The target was a winged helix-turn-helix domain-containing protein from Methylococcaceae.

Target sequence: MTKKLLSTNAGHQRERILAWLLTAPLTTLEARQKLDVLHPAARVMELQQAGKSIHTYWTTVETPLGKHRIAEYVLLSGGNHE

Starting binder sequence: MTEIERFLEVAEEVLELLEDVPVDPDDRRTMRRMVRLVRESPDEETRQGYKDELQIFLVYYLQGHDEELLRRLKQ

The predicted pose of the binder on its target:
């Protein structure tokens, strides 16, 4: 029996991401390391689908294991659009 | 056939296999949306970024179910 025990409730993960974005941009690495969200791109897409105006900026980071594409997510002030 | 198109064919095969696997309904819906986003994105950097994230997601669910498909997915 595997013991993948992390709280993975997508709703709670989305809440953590949104709370962070209200105060600062969030990178993929921060989401994984600080918010315990393994799939932040998916959670952000769900928030975007729910009407949150989150912009995604892609960048490449080099690590000892190679290049990785990461995202930086930014919640836009002033609402969604229009 | 481009590398992205080949990846998407494998991703669709994985998603069909995963219909028989316990998958969070939100995750299943989002993975399908990611397939469309990778296919339809006009920007190469965005396509590659979402492809990488979708691959991680599919590997997470596929482990232990079909080693041949898993190998193809990681290529």

All structures and outcomes described here are computed predictions, unverified by measurement.

## Candidate 1: V38I/Q48L/Q55R

Of the binder residues replaced in V38I/Q48L/Q55R, only Q48 on helix 3 had a steady partner, the target's R69. The variant was predicted to perform far better than the starting design and became the incumbent. L48 still lay against R69, while I38 and R55 made no lasting contact. Leucine may have suited the hydrocarbon stem of that arginine, but this candidate could not separate the three substitutions.

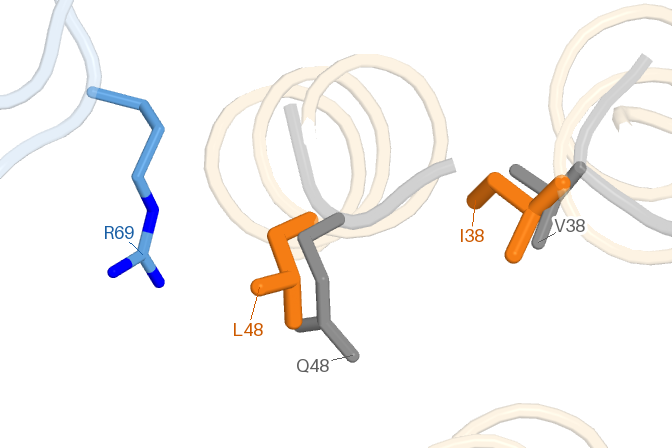
Q48L and V38I are shown with target R69, with old side chains in gray, new ones in orange and target residues in blue. Throughout, dashed lines are the polar contacts of just the one model drawn; only those that persist from model to model count as bonds in the text.

## Candidate 2: I56T

I56T replaced a helix 3 isoleucine that only grazed the target's R32 and H39. In the model, this binder underperformed the incumbent by a wide margin, so I56 stayed. Threonine grazed the same residues, and binder T30 lost its packing against target E46. These small changes hardly explained the loss, though a polar residue with low helix propensity may have unsettled helix 3.

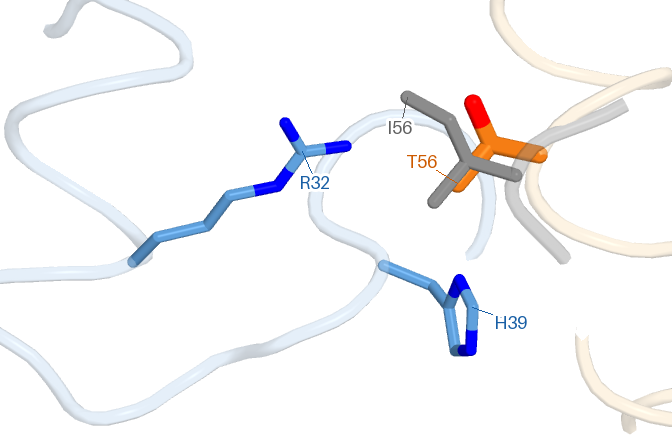
I56T is shown with target R32 and H39.

## Candidate 3: D24L/E45I/E53D

D24L/E45I/E53D changed a loop aspartate with no steady contact and two helix 3 glutamates. Binder E45 had rested on target W58 and hydrogen-bonded to T60, while binder E53 had formed a salt bridge with target R32 and lain against A41 and W58. With these substitutions, the binder was expected to grip far more loosely than the incumbent and was dropped. It could no longer be placed reliably on the target. Aspartate may have been too short to preserve the salt bridge, although the other substitutions could also have contributed.

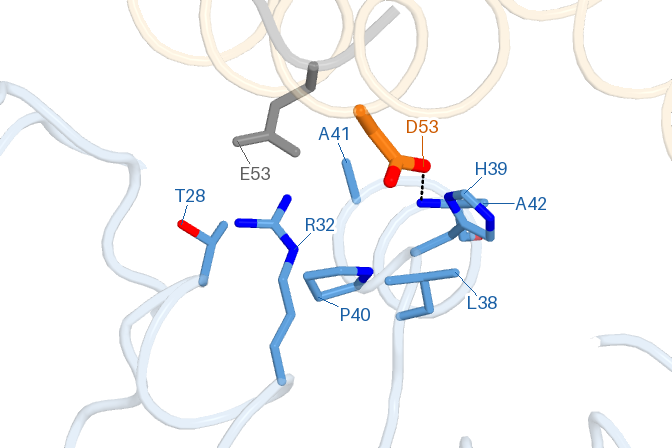
E53D is shown with target residues including R32, H39 and A41.

## Candidate 4: L37V

L37V shortened a helix 2 residue that brushed the target's M45. The variant was predicted to perform better than the incumbent and replaced it. V37 touched M45 just as lightly, but binder T30 shifted its packing from target E46 to M45, and binder E45 came away from target W58. The smaller side chain may have let helix 2 settle more favorably.

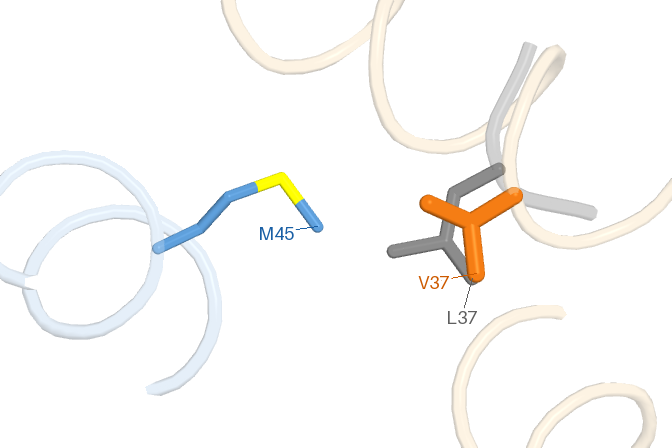
L37V is shown with target M45.

## Candidate 5: E53G

E53G removed the helix 3 side chain that paired with the target's R32 and rested against A41 and W58. The modelled binder fell far short of the incumbent, and E53 was retained. No dependable bound arrangement emerged. This single substitution showed that the position mattered, probably through its salt bridge and packing, although glycine may also have weakened the helix.

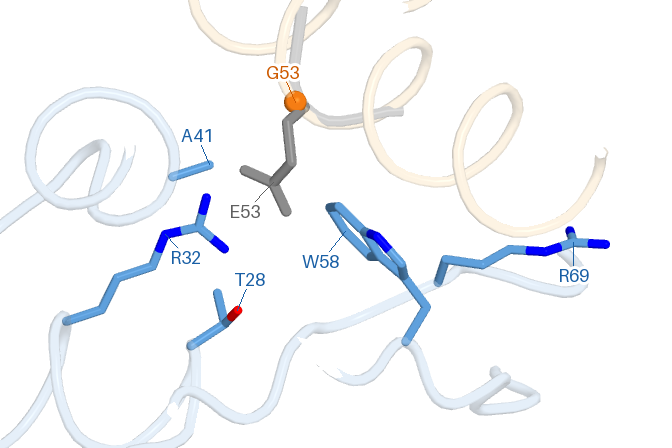
E53G is overlaid on the earlier design's pose, with target residues including R32, A41 and W58.

## Candidate 6: T30V/R33E/D52E

Before T30V/R33E/D52E, binder T30 on helix 2 had sat against target A42 and M45 and hydrogen-bonded to E46. Its neighbor R33 had lain along target M45 and Q49, and D52 on helix 3 had hydrogen-bonded to the backbone of target R69. The predicted grip was looser than the incumbent's, and the set was dropped. V30 touched A42 and E46 without the hydrogen bond, E33 kept only M45, and E52 bonded to target H68 instead. Losing the hydroxyl beside E46 was one plausible cost among several.

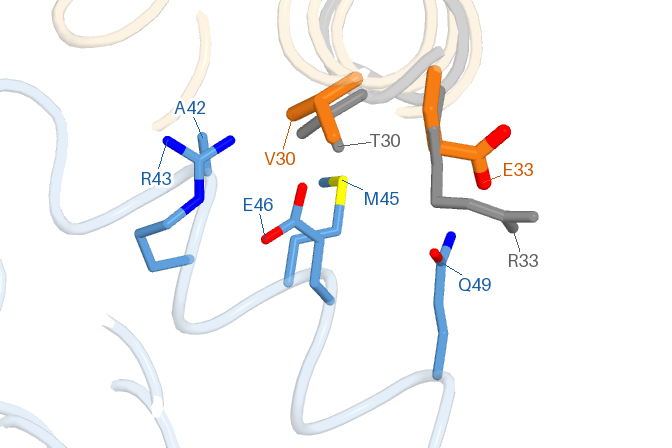
T30V and R33E are shown with target residues including A42, M45, E46 and Q49.

## Candidate 7: R33S

R33S cut back the helix 2 arginine that lay along the target's M45 and Q49. The variant was computed to perform on par with the incumbent, which stayed. S33 gave up the packing but hydrogen-bonded to Q49, so one modest interaction may have offset the other.

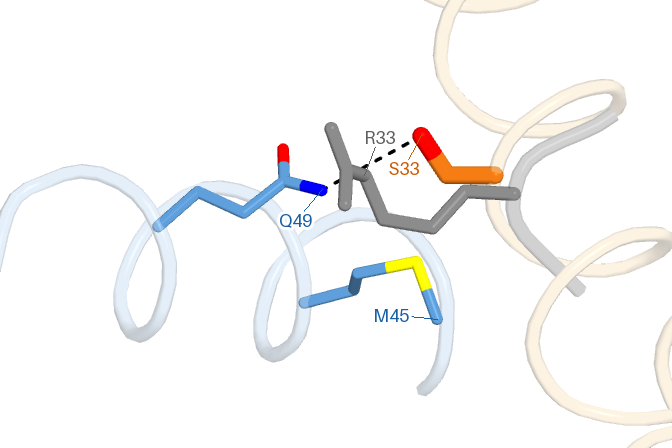
R33S is shown with target M45 and Q49.

## Candidate 8: F57M

F57M replaced a helix 3 aromatic ring seated against the target's H39 and A42. This binder was predicted to outbind the incumbent and took its place. M57 kept the same partners, so the contacts alone did not explain the gain. A flexible hydrophobic chain may have fitted that surface better than a rigid ring.

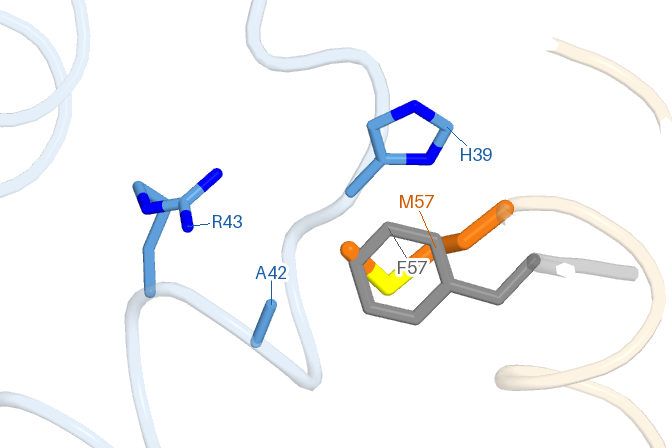
F57M is shown with target H39, A42 and R43.

## Candidate 9: K51A/Q63D/H65E

K51A/Q63D/H65E altered a helix 3 lysine near the target's similarly charged R69, along with two loop residues lacking steady partners. The resulting binder was expected to grip about as tightly as the incumbent and was not adopted. A51 removed the charge opposition, D63 made a backbone hydrogen bond to target K3, and E65 stayed free. These apparent benefits were presumably small or offset by other effects.

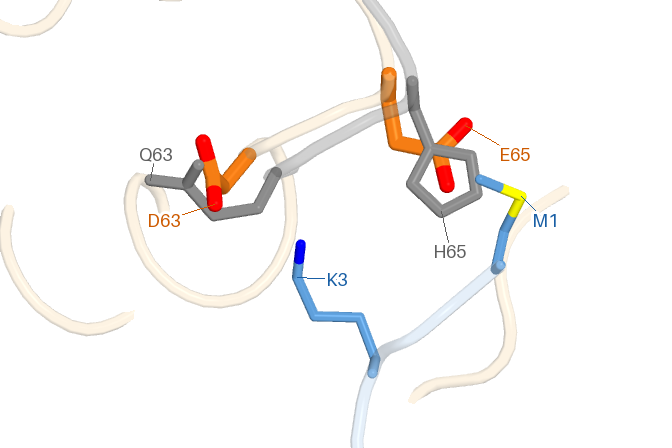
Q63D and H65E are shown with target M1 and K3.

## Candidate 10: T46Y

T46Y enlarged a helix 3 residue that skimmed the target's W58. The variant performed worse than the incumbent in the prediction, so T46 stayed. Y46 pressed against W58 and hydrogen-bonded to the backbone of target T56, and binder R33 gained a hydrogen bond to target Q49. The added contacts did not account for the decline; accommodating the large ring may have carried a cost.

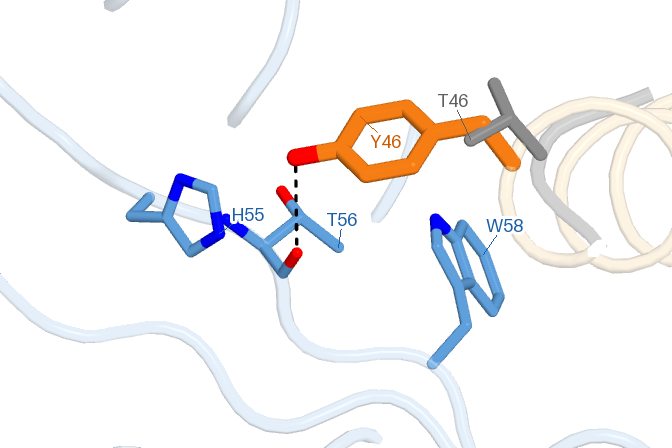
T46Y is shown with target H55, T56 and W58.

## Candidate 11: E45L/L48Y/E53I

E45L/L48Y/E53I fell entirely on helix 3. Binder E45 had hydrogen-bonded to target T60, L48 had leaned on target R69, and E53 had paired with target R32 while touching A41 and W58. This binder was predicted to underperform the incumbent severely and was discarded. Its position on the target became uncertain, as with the earlier replacements of E53. Loss of that glutamate was therefore the likeliest cause, though it was not isolated here.

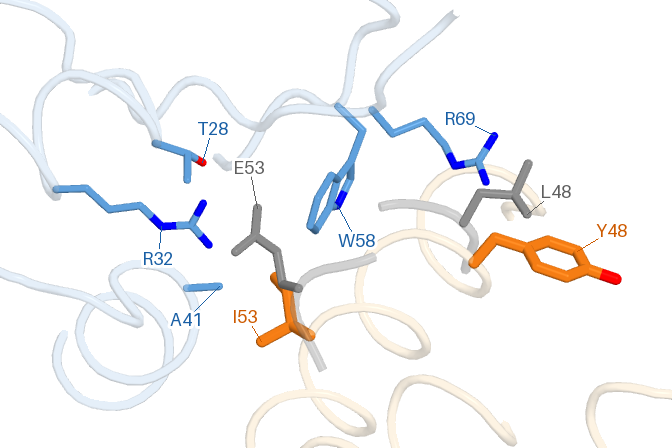
E53I and L48Y are shown with target residues including R32, W58 and R69.

## Candidate 12: H65E

H65E, now alone, changed a binder loop residue with no lasting target contact. The computed grip was about as tight as the incumbent's, and H65 remained. Glutamate found no partner either, which probably explained why the added charge mattered little.

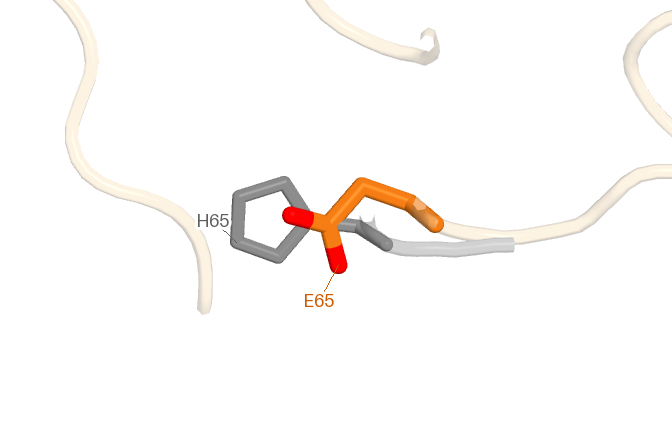
H65E is shown with no target residue close enough to draw.

## Candidate 13: I38V

I38V restored the starting residue at a helix 2 position without a steady partner. The variant was predicted to perform on par with the incumbent, which kept I38. Valine likewise made no lasting contact. This suggested that the first candidate's gain came from Q48L, Q55R or both, although the surrounding design had since changed.

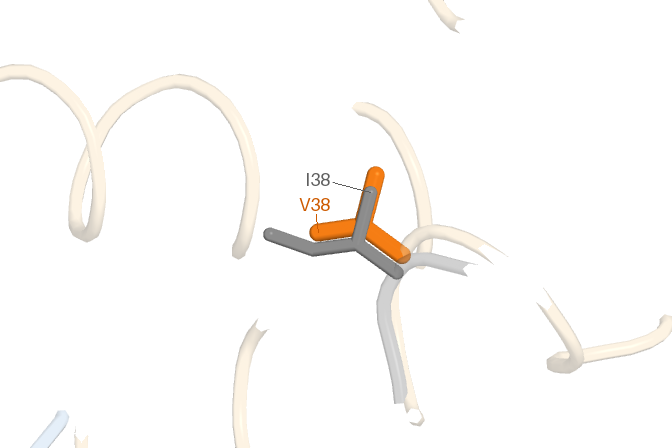
I38V is shown with no target residue in drawing range.

## Candidate 14: Y60F

Y60F removed the hydroxyl from a helix 3 ring resting on the target's L38 and H39. The modelled binder matched the incumbent, and Y60 stayed. F60 kept both partners, while binder E45 lost its hydrogen bond to target T60. The ring seemed sufficient for the packing, and neither the hydroxyl nor that bond appeared essential.

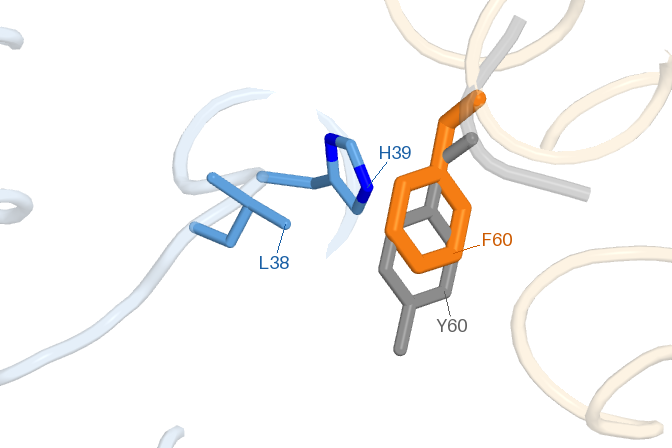
Y60F is shown with target L38 and H39.

## Candidate 15: I56W

I56W put a bulky ring on helix 3 where isoleucine had lightly touched the target's R32 and H39. The binder was then expected to grip more loosely than the incumbent and was set aside. W56 lay against R32, and binder E45 lost its bond to target T60. Since threonine had also fared poorly, the position seemed to prefer a medium-sized hydrophobic residue.

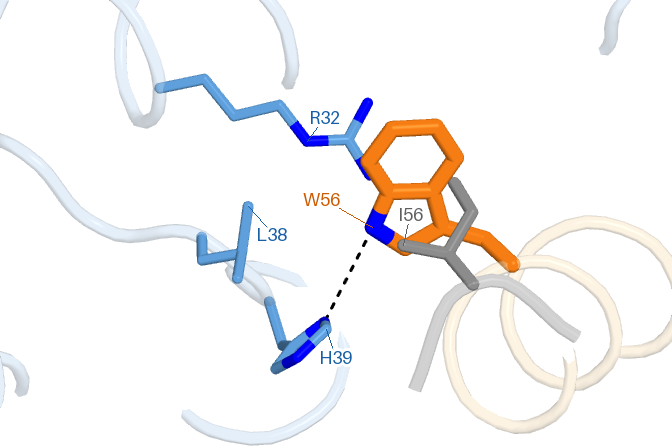
I56W is shown with target R32, L38 and H39.

## Candidate 16: D26E/R29H/Y60F

Before D26E/R29H/Y60F, binder D26 on helix 2 had touched target A10 and formed a salt bridge with R14, close to the target's acidic E46. Binder R29 had no steady partner, and Y60 had rested on target L38 and H39. Predicted performance was on par with the incumbent, which was retained. E26 lost A10 but kept the salt bridge and remained near E46, H29 stayed free, and F60 preserved the ring contacts. Conserving the charge and the ring probably preserved the useful interactions.

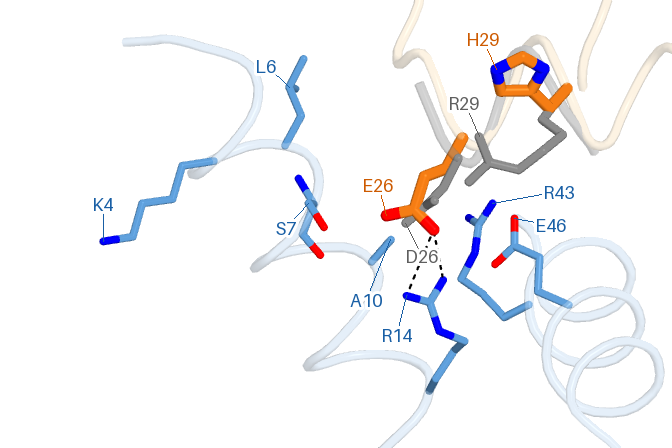
D26E and R29H are shown with target residues including A10, R14, R43 and E46.

## The final design and the target's preferences

The best design was candidate 8, which carried L37V/V38I/Q48L/Q55R/F57M and was predicted to bind far better than the start, with a confidently modelled interface.

Final binder sequence: MTEIERFLEVAEEVLELLEDVPVDPDDRRTMRRMVRVIRESPDEETRLGYKDELRIMLVYYLQGHDEELLRRLKQ

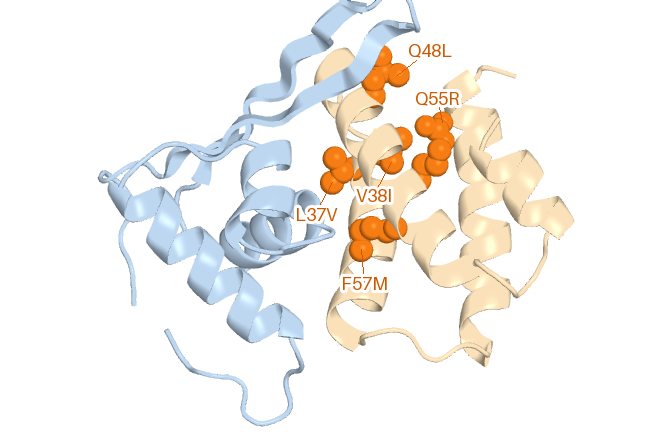
The final complex is shown with the target in pale blue, the binder in pale orange and side chains that differ from the start as orange spheres.

The predictions favored acidic residues on binder helices 2 and 3 facing the target's arginines. Glutamate at 53, opposite target R32, had the strongest support. Binder D26, D27 and D52 paired with target R14, R43 and R69 respectively, though none was tested alone.

Hydrophobic packing completed the modelled interface. The favored binder residues were valine at 37 near target M45, methionine at 57 against target H39 and A42, isoleucine at 56, and tyrosine or phenylalanine at 60 against target L38 and H39. Binder L48 and R55 were best kept together, since their effects were never separated. Binder M34 and Y50, both unvaried, covered target M45, while T30 offered a hydroxyl to target E46. Serine at binder position 33, valine at 38 and glutamate at 65 were tolerated.

The predictions argued against replacing binder E53, putting threonine or tryptophan at 56, putting tyrosine at 46, or combining T30V/R33E/D52E. They favored keeping the salt bridges and refining hydrophobic fit over adding bulk to gain contacts.